# Mutating a minibinder against a DNA methyltransferase

The target is methylated-DNA--[protein]-cysteine S-methyltransferase from a candidate division Zixibacteria bacterium.

Target sequence: MKKIYFTEFDSGKWKIYLAASDKGVVKISYGASSKFDFFAWLEDKFPGYMFEKNDSRTSAYASNIKKYINGKIKKLDIPIDLQANGFTKKVLTKLKKVPYGKTVTYGELAAMAGNPRASRAAGTACSKNPIPLVIPCHRVIAAGGRIGKYGGGERLKRKLLENEGVLGLKD

Starting binder sequence: MEDKKYSKEEYEEMLKKVKKYLKKPRVKKNPRRRELFKGMKSAAEKNDDDGINAFFEEIQKPKK

Predicted complex (target, then binder):
Amino acid sequence: MKKIYFTEFDSGKWKIYLAASDKGVVKISYGASSKFDFFAWLEDKFPGYMFEKNDSRTSAYASNIKKYINGKIKKLDIPIDLQANGFTKKVLTKLKKVPYGKTVTYGELAAMAGNPRASRAAGTACSKNPIPLVIPCHRVIAAGGRIGKYGGGERLKRKLLENEGVLGLKD
Amino acid sequence: MEDKKYSKEEYEEMLKKVKKYLKKPRVKKNPRRRELFKGMKSAAEKNDDDGINAFFEEIQKPKK
């Protein structure tokens, strides 16, 4: 029987759901209605699997994520099991390499992923990121120093960037 | 899992999302998914906490 392990926890005002396979983290969700979205995503990506709440197998991941959101650590050295393909996988793979305290534009990310003309597709790939924080989509900004959109809310994006010393981004 | 009570706002948001999810072709083609998520929709329409909690318990179980 194949299993996905999961946990839920709070970090400040954010309710967070986290799921992992034997290979590493597969999904992080946060936000007001994240429980439904989280399980619907798991059912779609892992048909026939058991989803087992298992705090002991996931507690180190949850602890590190809390520390990261609070600015207490700069590195999320957490194994992942990325469920993505095609250009989305290329974008997210390159995005994972953007260092703490650095940002890229959507156009720069598209170029890094092998198609410099595909900035809209890079934005779509960021919106489909199943593992935010570990794959740091908050580090992707719009041209002209504008913060851009973020699936988890612009308040969280600003908090994460401020922790990283990135200040003064425009709406 | 703990038995949870849901607010009116949570019911409204879950109902909106489950209606959208049920329209997906992959869900329409899968009788088990269709039945499970229709149960969730019905529970959300009735503000039925136990029905919502049962959905989250059922979706976690092993599937054949």

All structures and binding effects described here are computational predictions, and none has been measured experimentally.

## Contacts around target Phe36 and Phe39

The starting binder serves as the first reference. Design 1 puts alanine in place of its Phe56, which rests against target Lys35, Phe36 and Phe39, and glutamine in place of Ile59, which also meets target Phe39. The variant shows a large loss of predicted affinity. No reliable bound arrangement emerges, plausibly because a small residue and a polar one cover this aromatic surface poorly. Neither mutation is kept.

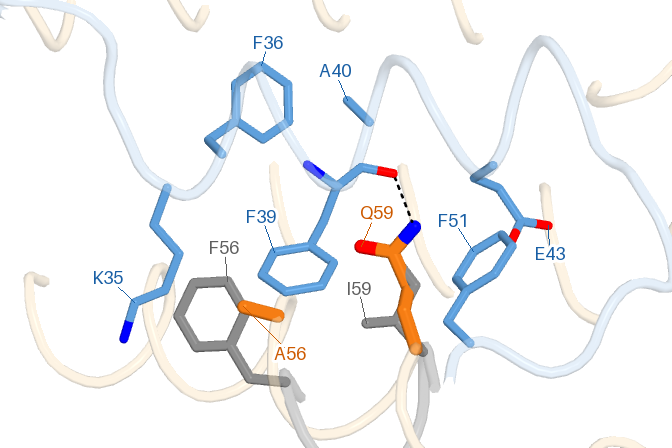
Glutamine in place of Ile59 and alanine in place of Phe56 near target Lys35, Phe36 and Phe39, with old side chains gray, new ones orange and target residues blue. Dashes in these pictures mark polar contacts in a single prediction; the text goes by what most predictions agree on, which may be fewer bonds.

Design 2 has histidine in place of Lys17 and asparagine in place of Ile59. The lysine hydrogen-bonds to target Ser33, lies against Phe36 and forms a salt bridge with Asp37, while the isoleucine covers target Phe39. Once these mutations are introduced, the design is predicted to become a far weaker binder. It cannot be placed with confidence and is discarded. Both designs so far make position 59 polar, which suggests, without isolating the effect, that it needs a hydrophobic residue.

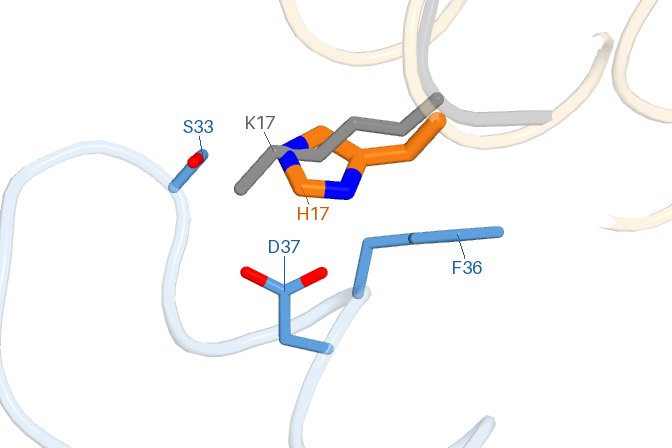
Histidine in place of Lys17, overlaid on the reference pose beside target Ser33, Phe36 and Asp37.

Consider design 3, with valine in place of Glu13, a neighbor of target Ser33, and alanine in place of Lys63, which pairs with target Glu43 and touches Gly48. It tends to leave predicted binding alone, and the reference stands. Valine still meets target Ser33, although binder Lys17 loses its hydrogen bond there, and alanine only grazes target Gly48. The salt bridge from the binder's terminal loop therefore seems dispensable.

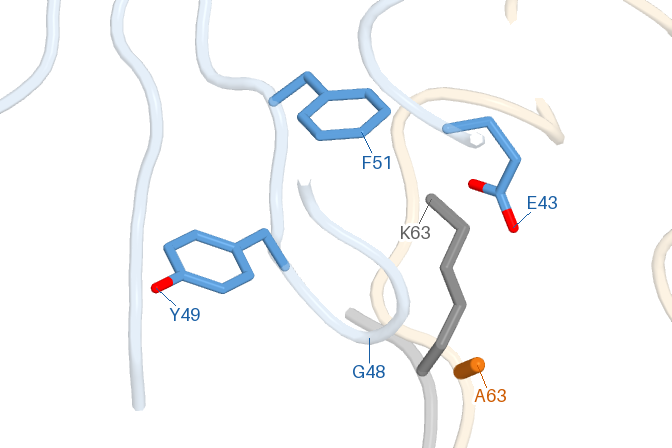
Alanine in place of Lys63, with target Glu43 and Gly48.

Design 4 carries only leucine in place of Phe37, whose ring lies against target Phe36 and Ala40. Once this mutation is made, the binder is expected to grip the target far more loosely than the reference does. Leucine still reaches target Phe36 but not Ala40, and binder Arg33 loses its salt bridge to target Glu43. The ring probably fills space that leucine cannot, and it is retained.

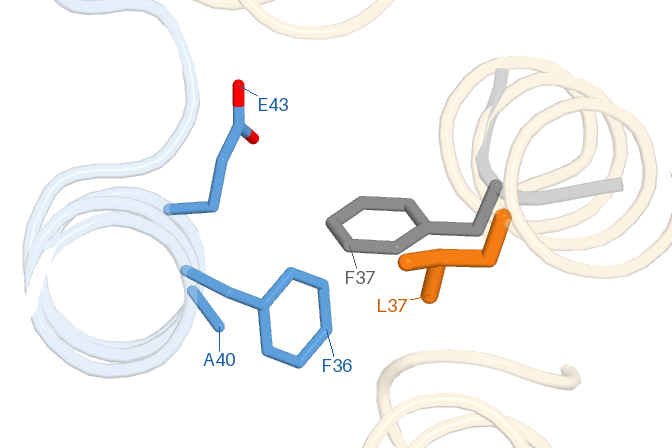
Leucine in place of Phe37, with target Phe36, Ala40 and Glu43.

## The target helix from Asp37 to Asp44

Design 5 places valine in place of Tyr21, glutamine in place of Arg26, isoleucine in place of Arg33 and tryptophan in place of Phe56. The tyrosine touches target Phe36 and Ala40, and the phenylalanine target Lys35, Phe36 and Phe39. Both arginines pair with target Asp44, and Arg33 also with target Glu43. The result is a loss of predicted affinity, and the variant is dropped. Tryptophan preserves the phenylalanine's contacts, but valine trades target Ala40 for Asp37 and the arginine salt bridges disappear. Binder Lys24 takes over from Lys17 at target Asp37. Lost charge pairing is a likely cause, though no single mutation can be blamed.

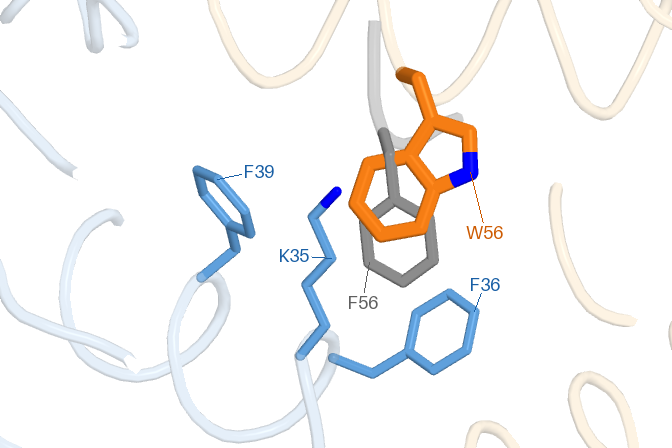
Tryptophan in place of Phe56, with target Lys35, Phe36 and Phe39.

Design 6 has tyrosine in place of Arg33, which supplements its salt bridges with a hydrogen bond to the backbone of target Glu43. With tyrosine introduced, the design becomes a much weaker binder in the prediction and is set aside. Its position on the target is uncertain, but a neutral ring presumably cannot replace a flexible cation beside the acidic target residues Glu43 and Asp44.

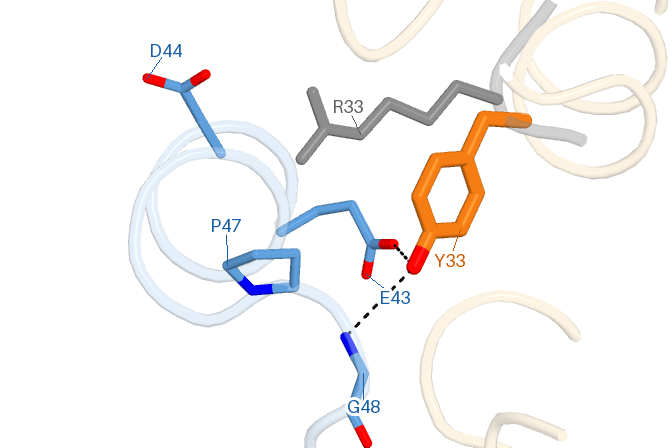
Tyrosine in place of Arg33, with target Glu43 and Asp44.

Design 7 combines tyrosine in place of Lys17 with valine in place of Lys63, replacing the salt-bridge partners of target Asp37 and Glu43, respectively. This pair tends to leave computed binding unchanged and is not adopted. Tyrosine lies against target Ser33 and Phe36, valine touches target Glu43, and binder Tyr21 gains a hydrogen bond to target Asp37. These contacts may offset the lost charges.

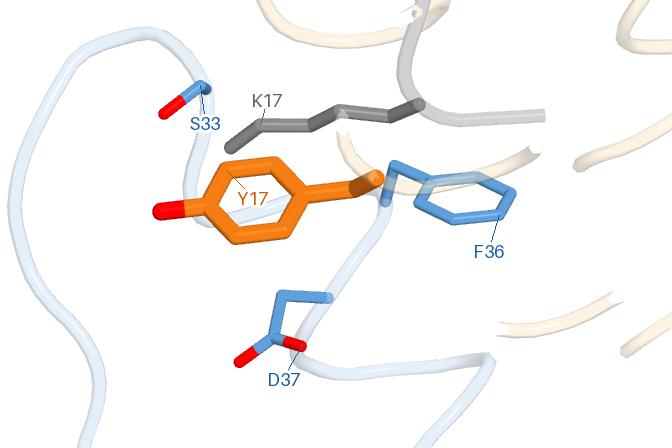
Tyrosine in place of Lys17, with target Ser33, Phe36 and Asp37.

Design 8 introduces histidine in place of Tyr6, arginine in place of Lys17, leucine in place of Phe37 and methionine in place of Phe55. The tyrosine has no stable target contact, whereas the others all touch target Phe36. Once these changes are made, the binder is expected to hold the target much more loosely than the reference, which stays. No dependable pose is found. Leucine at position 37 was already costly alone and may be explanation enough.

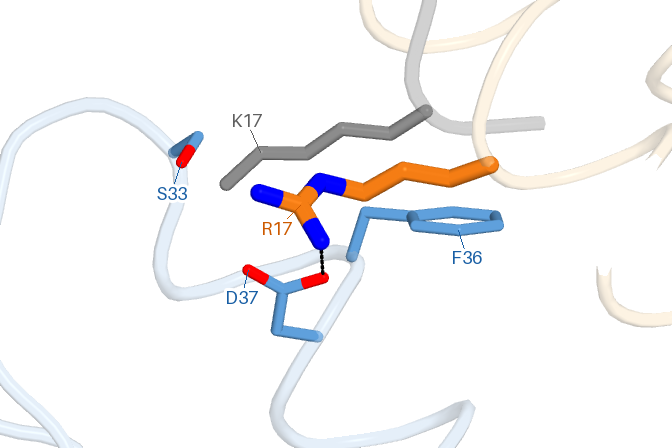
Arginine in place of Lys17, with target Ser33, Phe36 and Asp37.

Design 9 has tyrosine in place of Glu13, glutamine in place of Val18, lysine in place of Phe55 and serine in place of Lys63. The valine and phenylalanine both lean on target Phe36, the glutamate on target Ser33, and the original lysine on target Glu43 and Gly48. Predicted affinity falls sharply, and the variant is rejected. No trustworthy complex is available to inspect, but polar groups probably suit the surroundings of target Phe36 poorly and may also disturb the binder's core.

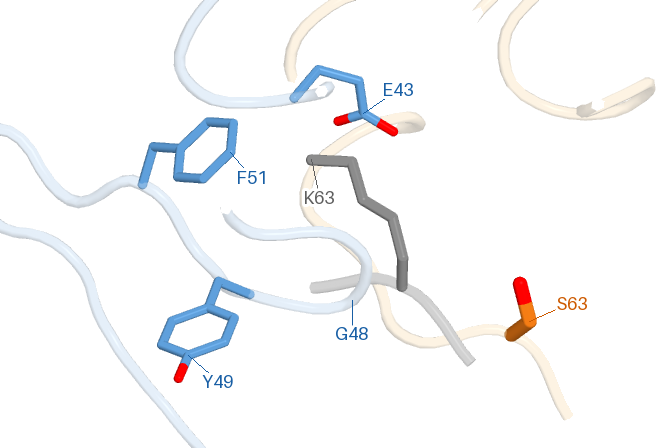
Serine in place of Lys63, overlaid on the reference pose near target Glu43 and Gly48.

Design 10 puts arginine in place of Lys17, which contacts target Ser33, Phe36 and Asp37, and tryptophan in place of Tyr21, which contacts target Phe36 and Ala40. Once they are introduced, the design is predicted to become a tighter binder, and it is the new reference. Arginine keeps the salt bridge to target Asp37 but leaves Ser33. Tryptophan retains the tyrosine's contacts, extends to target Trp41 and Asp44, and hydrogen-bonds to target Asp37. Its broader ring is a plausible source of the gain, although the two mutations are not separated.

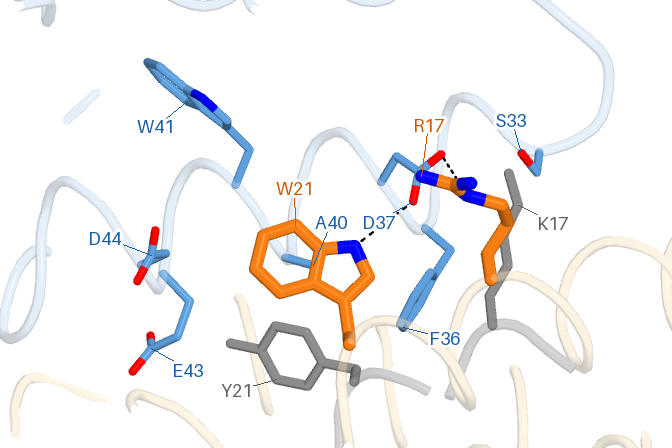
Tryptophan in place of Tyr21 and arginine in place of Lys17, with target Phe36, Asp37, Ala40, Trp41 and Asp44.

Consider design 11, with tyrosine in place of Arg17 and alanine in place of Phe55. Both old residues touch target Phe36, and the arginine pairs with target Asp37. The combination tends to worsen predicted binding and is not kept. Tyrosine spreads over target Ser33, Ser34, Phe36 and Asp37 without a salt bridge, while alanine makes no lasting contact. Since design 7 tolerated tyrosine at position 17, the missing phenylalanine is the likelier cause.

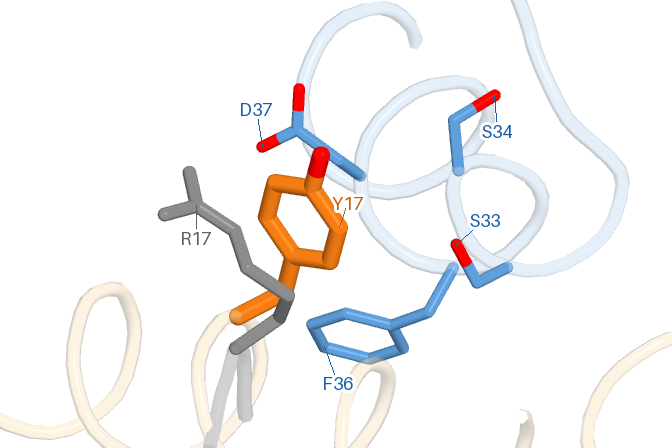
Tyrosine in place of Arg17, with target Ser33, Ser34, Phe36 and Asp37.

## The binder's helices and the interface rim

Design 12 carries lysine in place of Tyr11, a residue of the binder's first helix with no persistent target contact. Once this mutation is made, the binder is expected to grip the target more tightly than the reference does. The lysine also stays off the target, and the only new feature is binder Lys4 approaching the like-charged target Lys35. The contacts do not explain the gain, but the design becomes the reference.

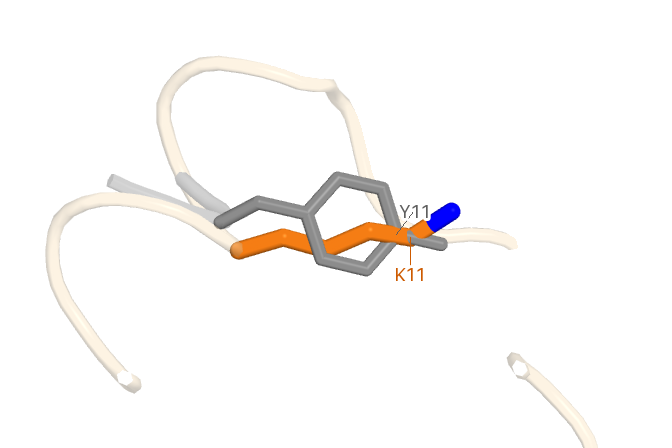
Lysine in place of Tyr11, with no target residue near enough to draw.

Design 13 has asparagine in place of Asp3, alanine in place of Glu13, serine in place of Gly39 and arginine in place of Lys64. Only the glutamate steadily touches the target, at Ser33. The variant brings a gain in predicted affinity, and all four mutations enter the reference. Alanine meets target Ala32 and Ser33, and binder Met14 now reaches target Ser33 and Phe36, while binder Phe37 loses contact with the latter. A smaller residue may let the first helix settle closer, and replacing glycine may steady the third, but neither effect is isolated.

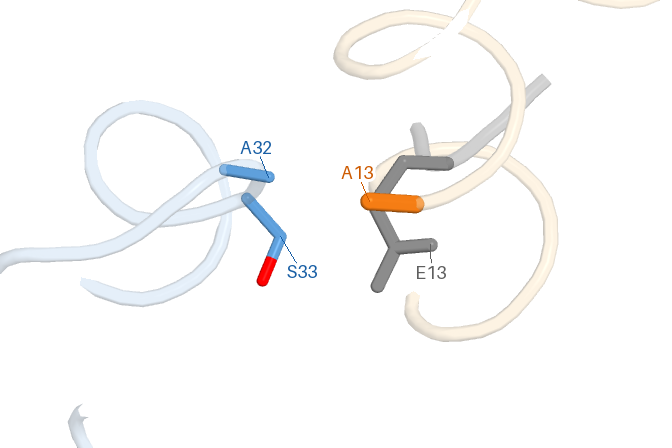
Alanine in place of Glu13, with target Ala32 and Ser33.

Design 14 puts phenylalanine in place of Trp21, which spans target Phe36, Ala40, Trp41 and Asp44, and tryptophan in place of Pro62, which touches target Met1 and Met50. With both introduced, the design becomes a far weaker binder by prediction and is discarded. The binder shifts, and its Ala13 leaves target Ala32 and Ser33. Position 62 keeps its partners, whereas the phenylalanine gains target Glu43 but loses Phe36 and Trp41. This points tentatively to the smaller ring.

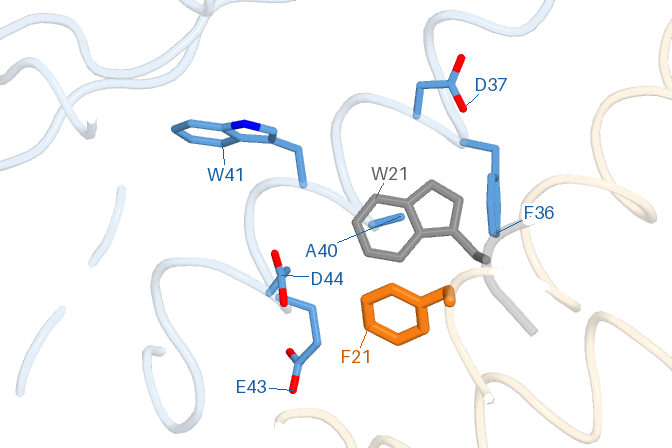
Phenylalanine in place of Trp21, with target Phe36, Ala40, Trp41 and Asp44.

Consider next design 15, with leucine in place of Ala44, a binder residue lacking any stable target contact. It tends to leave modelled binding as it is, and the reference is unchanged. Leucine does not engage the target either, so its extra bulk apparently adds nothing.

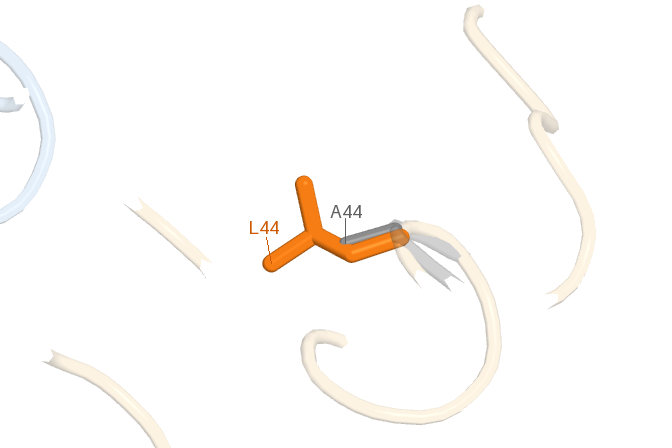
Leucine in place of Ala44, with no target residue close enough to show.

Design 16 has tyrosine in place of both Arg26, which pairs with target Asp44, and Phe37, which now rests on target Ala40. Once these mutations are made, the binder is expected to grip more loosely than the reference, so neither is retained. Binder Tyr26 touches target Asp44 without a salt bridge, and Tyr37 meets target Phe36 and Ala40. Binder Arg33 also loses its hydrogen bond to the backbone of target Glu43. Either the missing charge or a hydroxyl in a hydrophobic site could be responsible.

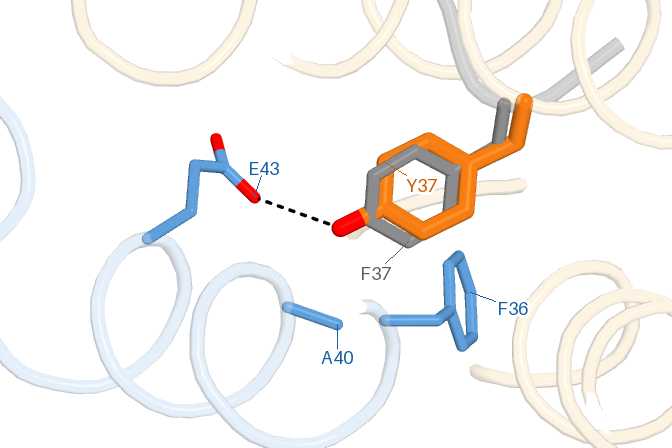
Tyrosine in place of Phe37, with target Phe36, Ala40 and Glu43.

Design 17 carries aspartate in place of Glu9, which touches target Ala32. Predicted affinity is about level with the reference, which stands. The shorter side chain loses that contact, and binder Arg32 gains a salt bridge to target Glu43. The rim contact is probably minor, or else compensated.

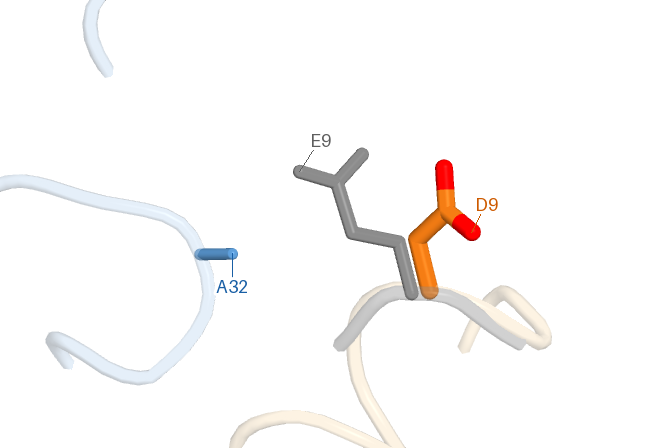
Aspartate in place of Glu9, with target Ala32.

## The interface as a whole

The best design is design 13, which is predicted to bind far better than the starting binder, with a confidently modelled interface. It differs from the start by Asn3, Lys11, Ala13, Arg17, Trp21, Ser39 and Arg64.

Final binder sequence: MENKKYSKEEKEAMLKRVKKWLKKPRVKKNPRRRELFKSMKSAAEKNDDDGINAFFEEIQKPKR

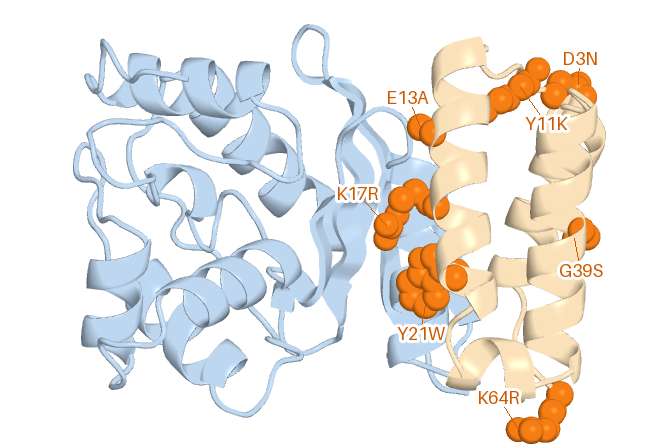
The final complex, with the target pale blue, the binder pale orange and side chains that differ from the start as orange spheres.

The predictions favor a hydrophobic cover over target Phe36, Phe39 and Ala40, supplied by binder Met14, Val18, Trp21, Phe37, Met40, Phe55, Phe56 and Ile59. They prefer phenylalanine at position 37 and, on evidence from paired mutations, a broad tryptophan ring at 21. Around this patch they favor binder arginines at 17, 26 and 33, facing target Asp37, Asp44 and Glu43, respectively, with position 17 appearing the most tolerant. A small residue fits at binder position 13, and the charge at 63 seems optional. Binder Gln60 forms a backbone hydrogen bond with target Phe51 but is never varied.

The clearest changes to avoid are leucine in place of Phe37 and tyrosine in place of Arg33, each of which alone causes a large predicted loss. Combined mutations also argue against removing the charge at binder position 26, or putting small or polar side chains at 18, 55, 56 and 59.